The starting design was a nanobody (VHH) modelled against the PH domain of human Pleckstrin homology domain-containing family N member 1.

Target: AVCASRVKLQHLPAQEQWDRLLVLYPTSLAIFSEELDGLCFKGELPLRAVHINLEEKEKQIRSFLIEGPLINTIRVVCASYEDYGHWLLCLRAVTHRE

Starting design: EVQLVESGGGLVQPGGSLTLSCAASGFTVSDHPMAWYRQAPGKKRELVAGIKSDGSTNYADSVKGRFTISRDNAKNSVYLQMNSLRAEDTAVYYCAAGSYIGSEQLDYTPYWGQGTLVTVSS

Predicted structure:
């Protein structure tokens, strides 16, 4: 994995936030929940099907957006600015599209 | 059972207009991102337009200003208004429904309709 951390995910426009383990691979993002008896796989988003939105207003709440034509926008809220900074570096390294 | 049924395709002259419809059953369209894709012979399926649960829209650069996606929640349907049609718009147009929201699970398997053919020819 390129990076991983515990985050809160919000599936816009809903207000609910879900505790998740978000894992970045070179070609995808994998989403797990931590259950009492281990990790539960929740889904995987191919990076070619999405793009990462790093708008300044999201930075102020330690978040970035995952956008795509067949998903509702997902807000990823990091637990700390340290985690957020790490995610931004990793995401730019693997999802930089031209 | 989830079904997406496209209609409204046909033969149209360049510069003309068509409205495509996508009637959905088995789910509520306002709960899902919905999109129109198209596929011309010998080409890959490409995104044309999308509309998300919150009503926000996006368009391929090649159709911006000419095509409009819309949704009618009462009829559980999605539409694509196509204006100023060009020969390169000739393709089979597909309606797609994306990931479910409002639950703990991320269901990433999209649903597809059967397609409706649009031919733009003089």
């Amino acid at each position: 994995a390129v990076c991983a951390s515990r985050v809160k995910l919000q599936h816009l426009p809903a207000q609910e936030q879900w505790d998740r383990l978000l894992v970045l691979y070179p070609t995808s993002l994998a989403i797990f929940s931590e259950e009492l008896d281990g990790l539960c796989f929740k889904g995987e988003l191919p990076l070619r099907a999405v793009h990462i939105n790093l708008e300044e207003k999201e930075k102020q709440i330690r978040s970035f957006l995952i956008e795509g034509p067949l998903i509702n926008t997902i807000r990823v809220v990091c637990a700390s600015y340290e985690d957020y900074g790490h995610w931004l570096l990793c995401l730019r390294a693997v999802t930089h599209r031209e | 059972e989830v079904q997406l049924v496209e209609s409204g395709g046909g033969l149209v002259q360049p510069g003309g207009s068509l409205t495509l419809s996508c009637a959905a059953s088995g789910f509520t369209v306002s709960d899902h991102p919905m999109a129109w894709y198209r596929q011309a012979p010998g080409k890959k399926r490409e995104l044309v337009a999308g509309i998300k649960s919150d009503g926000s829209t996006n368009y391929a650069d090649s159709v911006k200003g000419r095509f409009t996606i819309s949704r009618d929640n009462a009829k559980n349907s999605v539409y694509l208004q196509m204006n100023s049609l060009r020969a390169e718009d000739t393709a089979v147009y597909y309606c797609a429904a994306g990931s479910y929201i409002g639950s703990e699970q991320l269901d990433y398997t999209p649903y597809w309709g059967q397609g409706t053919l649009v031919t733009v020819s003089s």

All structures were computed, and each statement about binding is a prediction from the modelled interface, not a measurement. Numbering is sequential along each chain, with no antibody scheme applied.

Binder Pro33, Tyr37, Leu47, Ala96 and Pro110 gathered around the target's nonpolar Pro69–Ile71 loop segment, while Lys52 and Ser53 in CDR2 hydrogen-bonded to the same loop. CDR3 reached the target's strands, with Glu104 against Trp18, Leu106 against Ile31 and Leu45, and Tyr108 spanning Leu45, Pro46 and the loop's Ile71. Each round altered the best design so far, called the template, and was compared with it.

## Round 1

Lys52Asn + Glu104Asp was predicted to be damaging. Lys52 had hydrogen-bonded to the backbone of target Gly68 and Ile71, and Glu104 had rested on target Trp18. The shorter replacements may have lacked reach, but the variant could not be placed reliably.

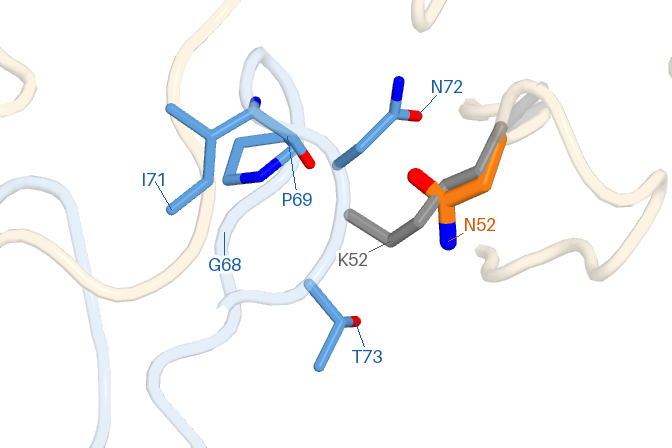
Lys52Asn overlaid on the template's pose, with the old side chain gray, the new one orange and target residues, including Gly68 and Ile71, blue. Here and below, any dashes link polar atoms that lie close in one sampled model; the description keeps to bonds found in a majority of the models.

## Round 2

Tyr100Asn + Leu106Tyr was expected to give a much stronger binder and became the template. Where leucine had met target Ile31 and Leu45, Tyr106 lay against Leu9, His11, Ile31, Lys42, Gly43 and Ile74, hydrogen-bonded to His11 and paired backbones with Lys42. Binder Glu104 gained salt bridges to target Arg20 and Lys42. Position 100 had no stable contact before or after, so the likelier cause, though not isolated, was a hydroxyl-bearing ring filling a partly polar pocket.

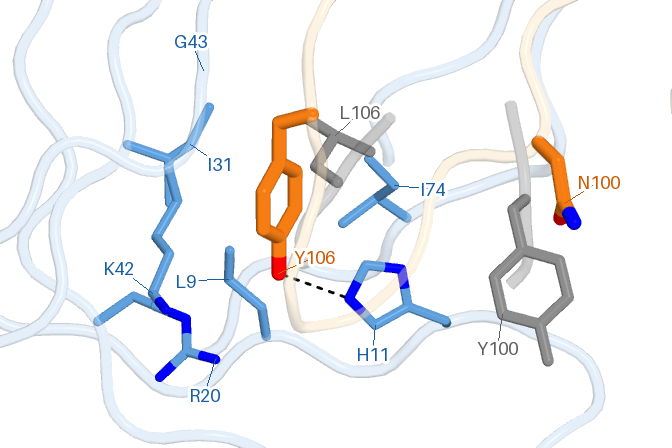
Tyr100Asn + Leu106Tyr, with target Leu9, His11, Ile31 and Lys42.

## Round 3

Ser53Ala + Tyr108Phe was predicted to be very damaging. Each change removed a hydroxyl. Ala53 kept only its backbone hydrogen bond to target Asn72, while Phe108 left target Pro46, Ala49 and Leu70 for Ile31, Glu44, Leu45 and Ile74. It may have crowded binder Tyr106, which lost some packing.

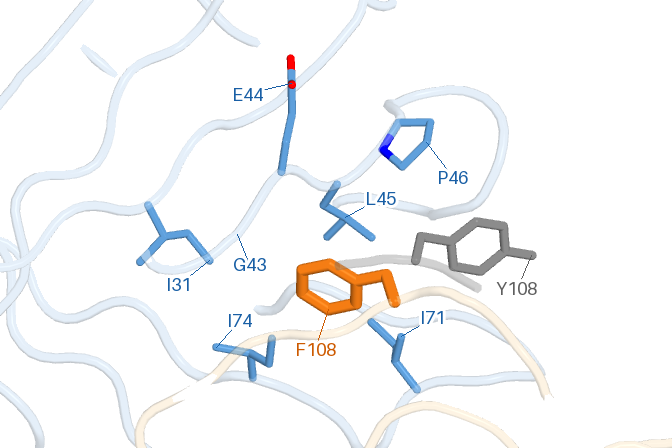
Tyr108Phe, with target Ile31, Leu45, Pro46 and Ile74.

## Round 4

With Tyr106Leu + Tyr108Leu, a much weaker binder was expected. Leu106 only grazed target Lys42 and Gly43, and Leu108 met only target Leu45. The smaller aliphatic side chains apparently could not cover the surface that the rings had occupied.

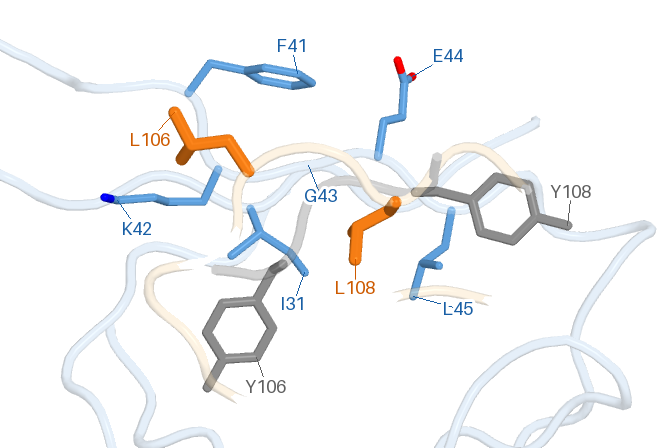
Tyr106Leu + Tyr108Leu near target Lys42, Gly43 and Leu45, with the template overlaid on the new pose.

## Round 5

Lys52Leu + Glu104Trp was predicted to be severely damaging, and no dependable pose emerged. Leucine lacks the amine that could bond to the target's loop backbone, and tryptophan cannot replace the salt bridges to target Arg20 and Lys42. Either loss may have mattered.

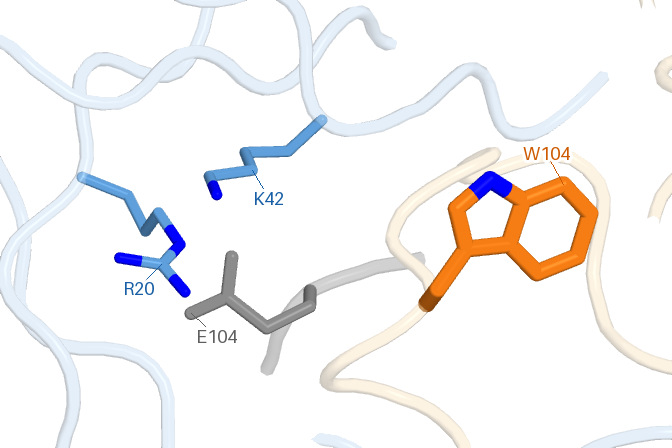
Glu104Trp, with target Arg20 and Lys42.

## Round 6

Ser53Thr + Ala96Trp was expected to weaken binding greatly. Ser53 had bonded to target Asn72, and Ala96 had sat against target Leu70. Tryptophan may have been too bulky there, although the variant's placement was too uncertain to tell.

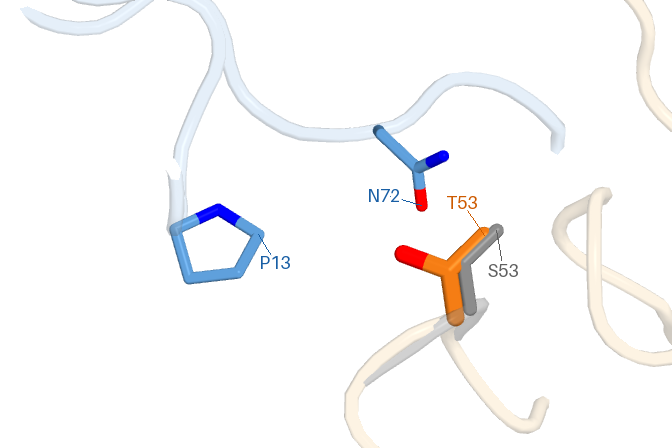
Ser53Thr overlaid on the template's pose, near target Pro13 and Asn72.

## Round 7

For Ile101Val + Tyr108Gly, the prediction was a far weaker binder. Both changes trimmed side chains that had touched target Ile71, and glycine removed the ring covering target Pro46, Ala49 and Leu70. Lost packing was a plausible cause, but no reliable pose was available to support it.

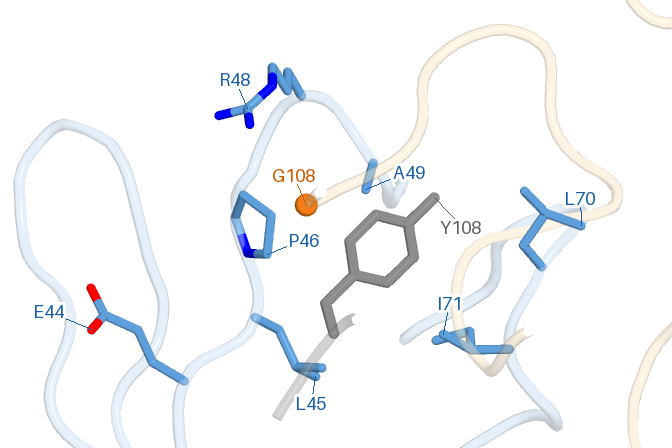
Tyr108Gly overlaid on the template's pose, near target Pro46, Ala49, Leu70 and Ile71.

## Round 8

Tyr106Leu + Asp107Pro was predicted to be highly damaging. Leu106 retained none of tyrosine's contacts, and Pro107 lost aspartate's hydrogen bond to the backbone of target Glu44. Together, the changes appeared to loosen CDR3 from that strand.

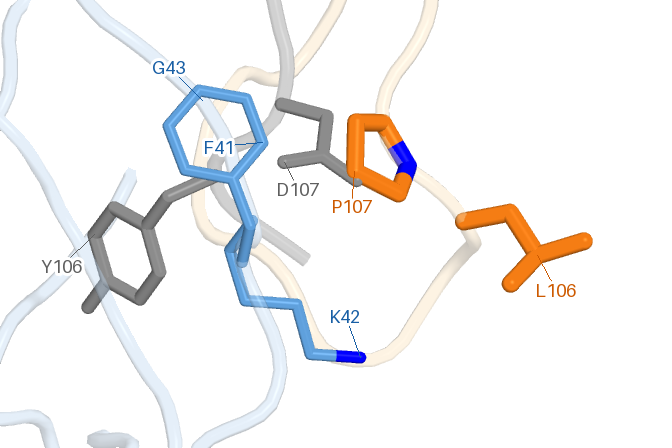
Tyr106Leu + Asp107Pro near target Phe41, Lys42 and Gly43, with the template overlaid on the new pose.

## Round 9

The Gly98Trp + Tyr108Asn variant was expected to be a much weaker binder. Trp98 pressed on target Leu70, which glycine had only brushed, but Asn108 made no lasting contact. The pose shifted, and binder Tyr37, Leu47 and Ala96 lost their hold on the target loop, suggesting that the new contact came at the expense of established ones.

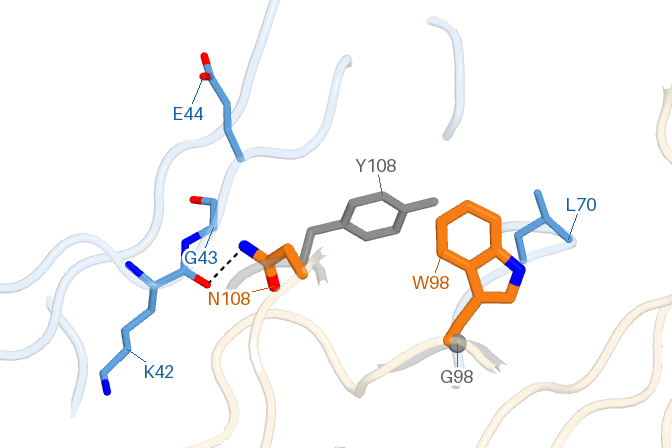
Gly98Trp + Tyr108Asn near target Glu44 and Leu70, with the template overlaid on the new pose.

## Round 10

Ile101Tyr + Tyr106Trp was predicted to be very damaging. Position 101 moved from target Ile71 to His11. Trp106 still met target His11 and Ile31 but lost the His11 hydrogen bond and the packing against Leu9 and Ile74. Aromatic character alone seemed insufficient at these positions.

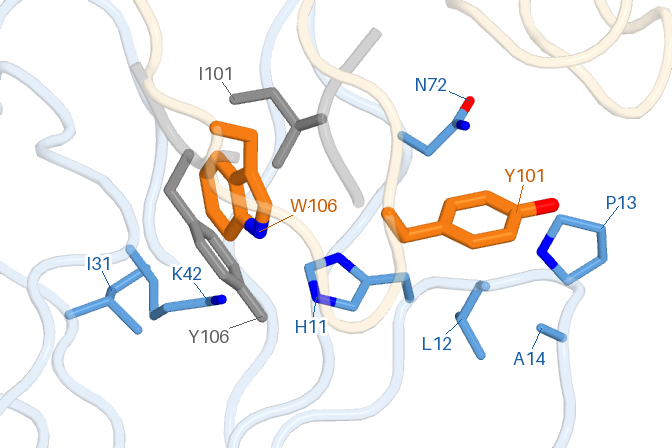
Ile101Tyr + Tyr106Trp, with target His11, Ile31 and Lys42.

## Round 11

Ile101Lys + Tyr106Leu was expected to yield a weaker binder. The charged Lys101 gave up the nonpolar contact with target Ile71. Leu106 kept the backbone pairing with target Lys42 and touched Leu45, but no longer filled the pocket beside His11.

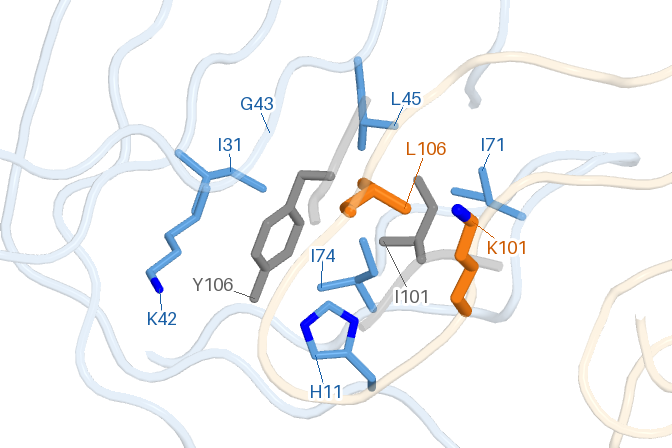
Ile101Lys + Tyr106Leu, with target His11, Lys42, Leu45 and Ile71.

## Round 12

Gly98Trp + Asp107Gln was predicted to be strongly damaging, and the complex could not be modelled with confidence. Bulk beside target Leu70 may again have been disruptive, or the bond from Asp107 to the backbone of target Glu44 may have been lost.

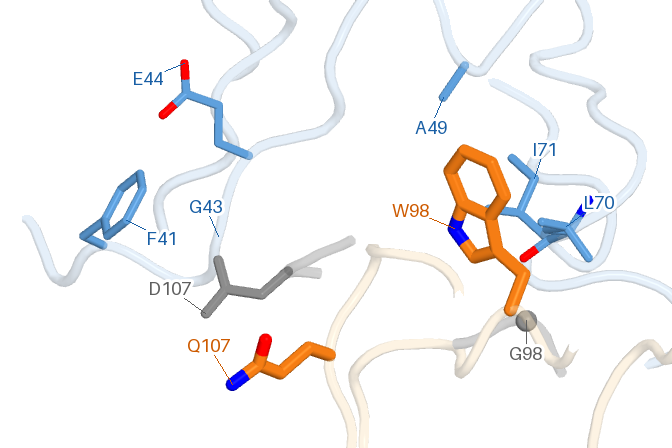
Gly98Trp + Asp107Gln overlaid on the template's pose, near target Glu44 and Leu70.

## Round 13

Ile101Phe + Gln105Asp was predicted to be advantageous, and both changes were carried forward. Phe101 kept isoleucine's contact with target Ile71, extended to Leu45 and Ile74, and bonded through its backbone to Asn72. Binder Ser99 and Tyr106 gained backbone pairings with target Asn72 and Glu44, respectively, although the salt bridge to Arg20 was lost. Position 105 still only skimmed target Lys42, making fuller hydrophobic packing at 101 the more plausible explanation.

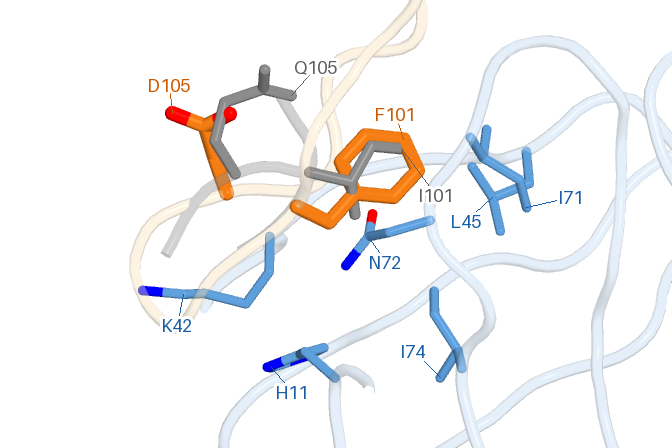
Ile101Phe + Gln105Asp, with target Lys42, Leu45, Ile71 and Ile74.

## Round 14

Gly98Ala + Tyr106Val was expected to produce a far weaker binder, and it gave no trustworthy pose. Valine was probably too short for tyrosine's pocket and had no hydroxyl to offer target His11. The added methyl near target Leu70 may also have contributed.

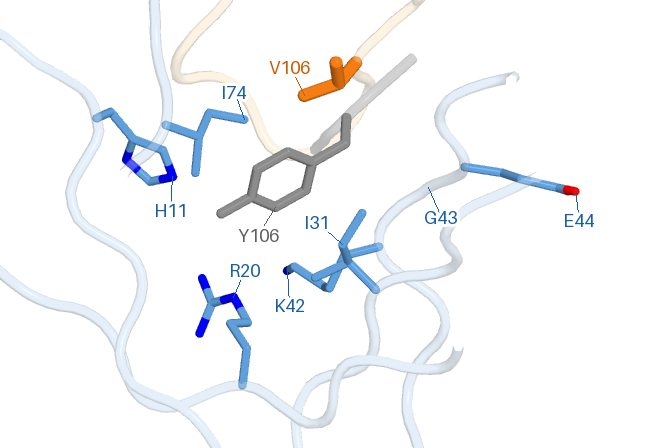
Tyr106Val overlaid on the template's pose, near target His11, Ile31 and Ile74.

## Round 15

With Ser103Pro + Asp107Leu, a stronger binder was expected, and this variant became the template. Pro103 preserved serine's contact with target Trp18 and its backbone bond to Arg20, and added packing against His11. Binder Glu104 regained its salt bridge to target Arg20. Asp107 had by now lost steady contact, and Leu107 only brushed target Lys42. Proline may have steadied the CDR3 turn, though it was not tested alone.

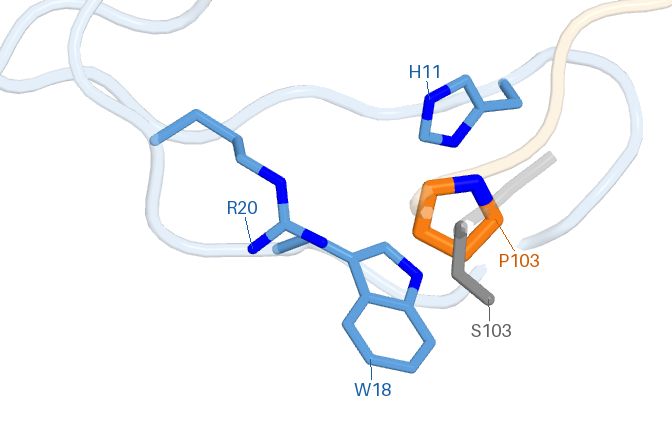
Ser103Pro, with target His11, Trp18 and Arg20.

## Round 16

Asn100Ser + Tyr106Glu was predicted to be very damaging. Position 100 remained peripheral. Glu106 kept tyrosine's hydrogen bonds and added a salt bridge to target Arg20, but no longer reached Leu9, Gly43 or Ile74. Binder Phe101 also lost target Ile71 and Asn72. The polar gains apparently did not compensate for the lost packing.

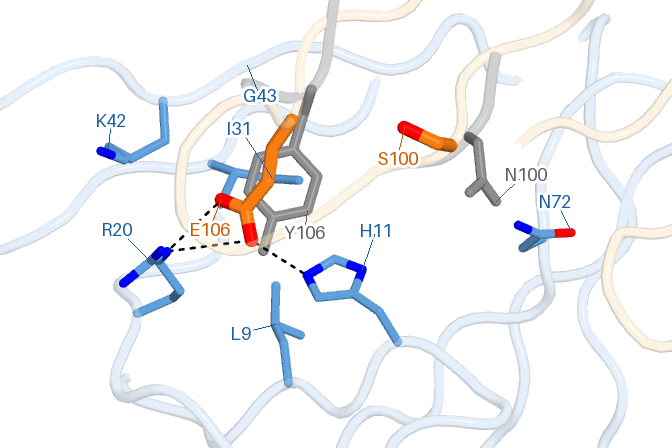
Asn100Ser + Tyr106Glu, with target Leu9, His11, Arg20 and Asn72.

## Round 17

Ala97Ile + Tyr106Arg was expected to make a much weaker binder. Position 97 scarcely met target Leu70 in either form. Of tyrosine's contacts, Arg106 retained only the backbone pairing with target Glu44. A positive charge probably suited this partly nonpolar site, close to target Arg20 and Lys42, poorly.

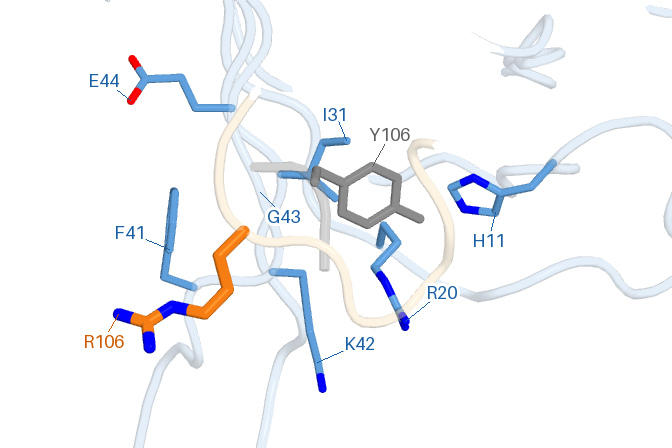
Tyr106Arg, with target His11, Arg20, Lys42 and Glu44.

## The resulting design

The best design came from round 15 and carried Tyr100Asn + Ile101Phe + Ser103Pro + Gln105Asp + Leu106Tyr + Asp107Leu. Its interface was modelled with confidence, and it was expected to be a much stronger binder than the starting design.

Final design: EVQLVESGGGLVQPGGSLTLSCAASGFTVSDHPMAWYRQAPGKKRELVAGIKSDGSTNYADSVKGRFTISRDNAKNSVYLQMNSLRAEDTAVYYCAAGSNFGPEDYLYTPYWGQGTLVTVSS

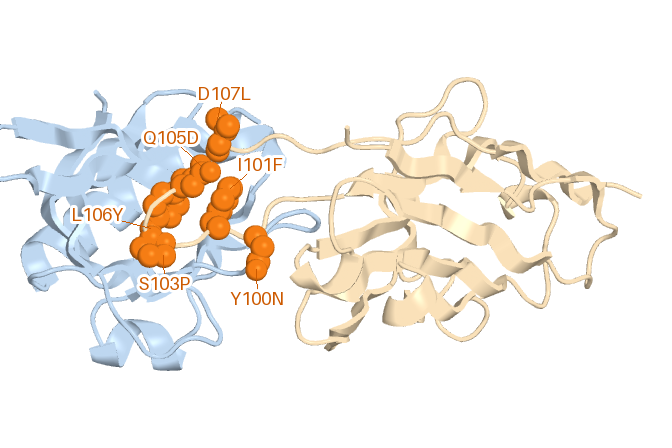
The final complex, with the target pale blue, the binder pale orange and side chains that differ from the start as orange spheres.

## What the predictions favored

Because changes came in pairs, the preferences at single positions are inferred. The predictions most consistently favored tyrosine at binder position 106, packing against target Leu9, Ile31 and Ile74 while bonding to His11. They also favored phenylalanine at 101 on target Leu45, Ile71 and Ile74, proline at 103 beside target His11 and Trp18, glutamate at 104 between target Arg20 and Lys42, and tyrosine at 108 over target Pro46 and Ala49.

Around the target's Gly68–Asn72 loop, the favored designs kept the hydrogen bonds of binder Lys52 and Ser99 and the nonpolar contacts of binder Pro33, Tyr37, Leu47, Ala96 and Trp112. Binder positions 100, 105 and 107 made little direct contact in the end. The predictions argued against replacing Tyr106 or Tyr108, even with another aromatic residue, against exchanging Lys52 and Glu104 together, and against adding bulk at 96 or 98.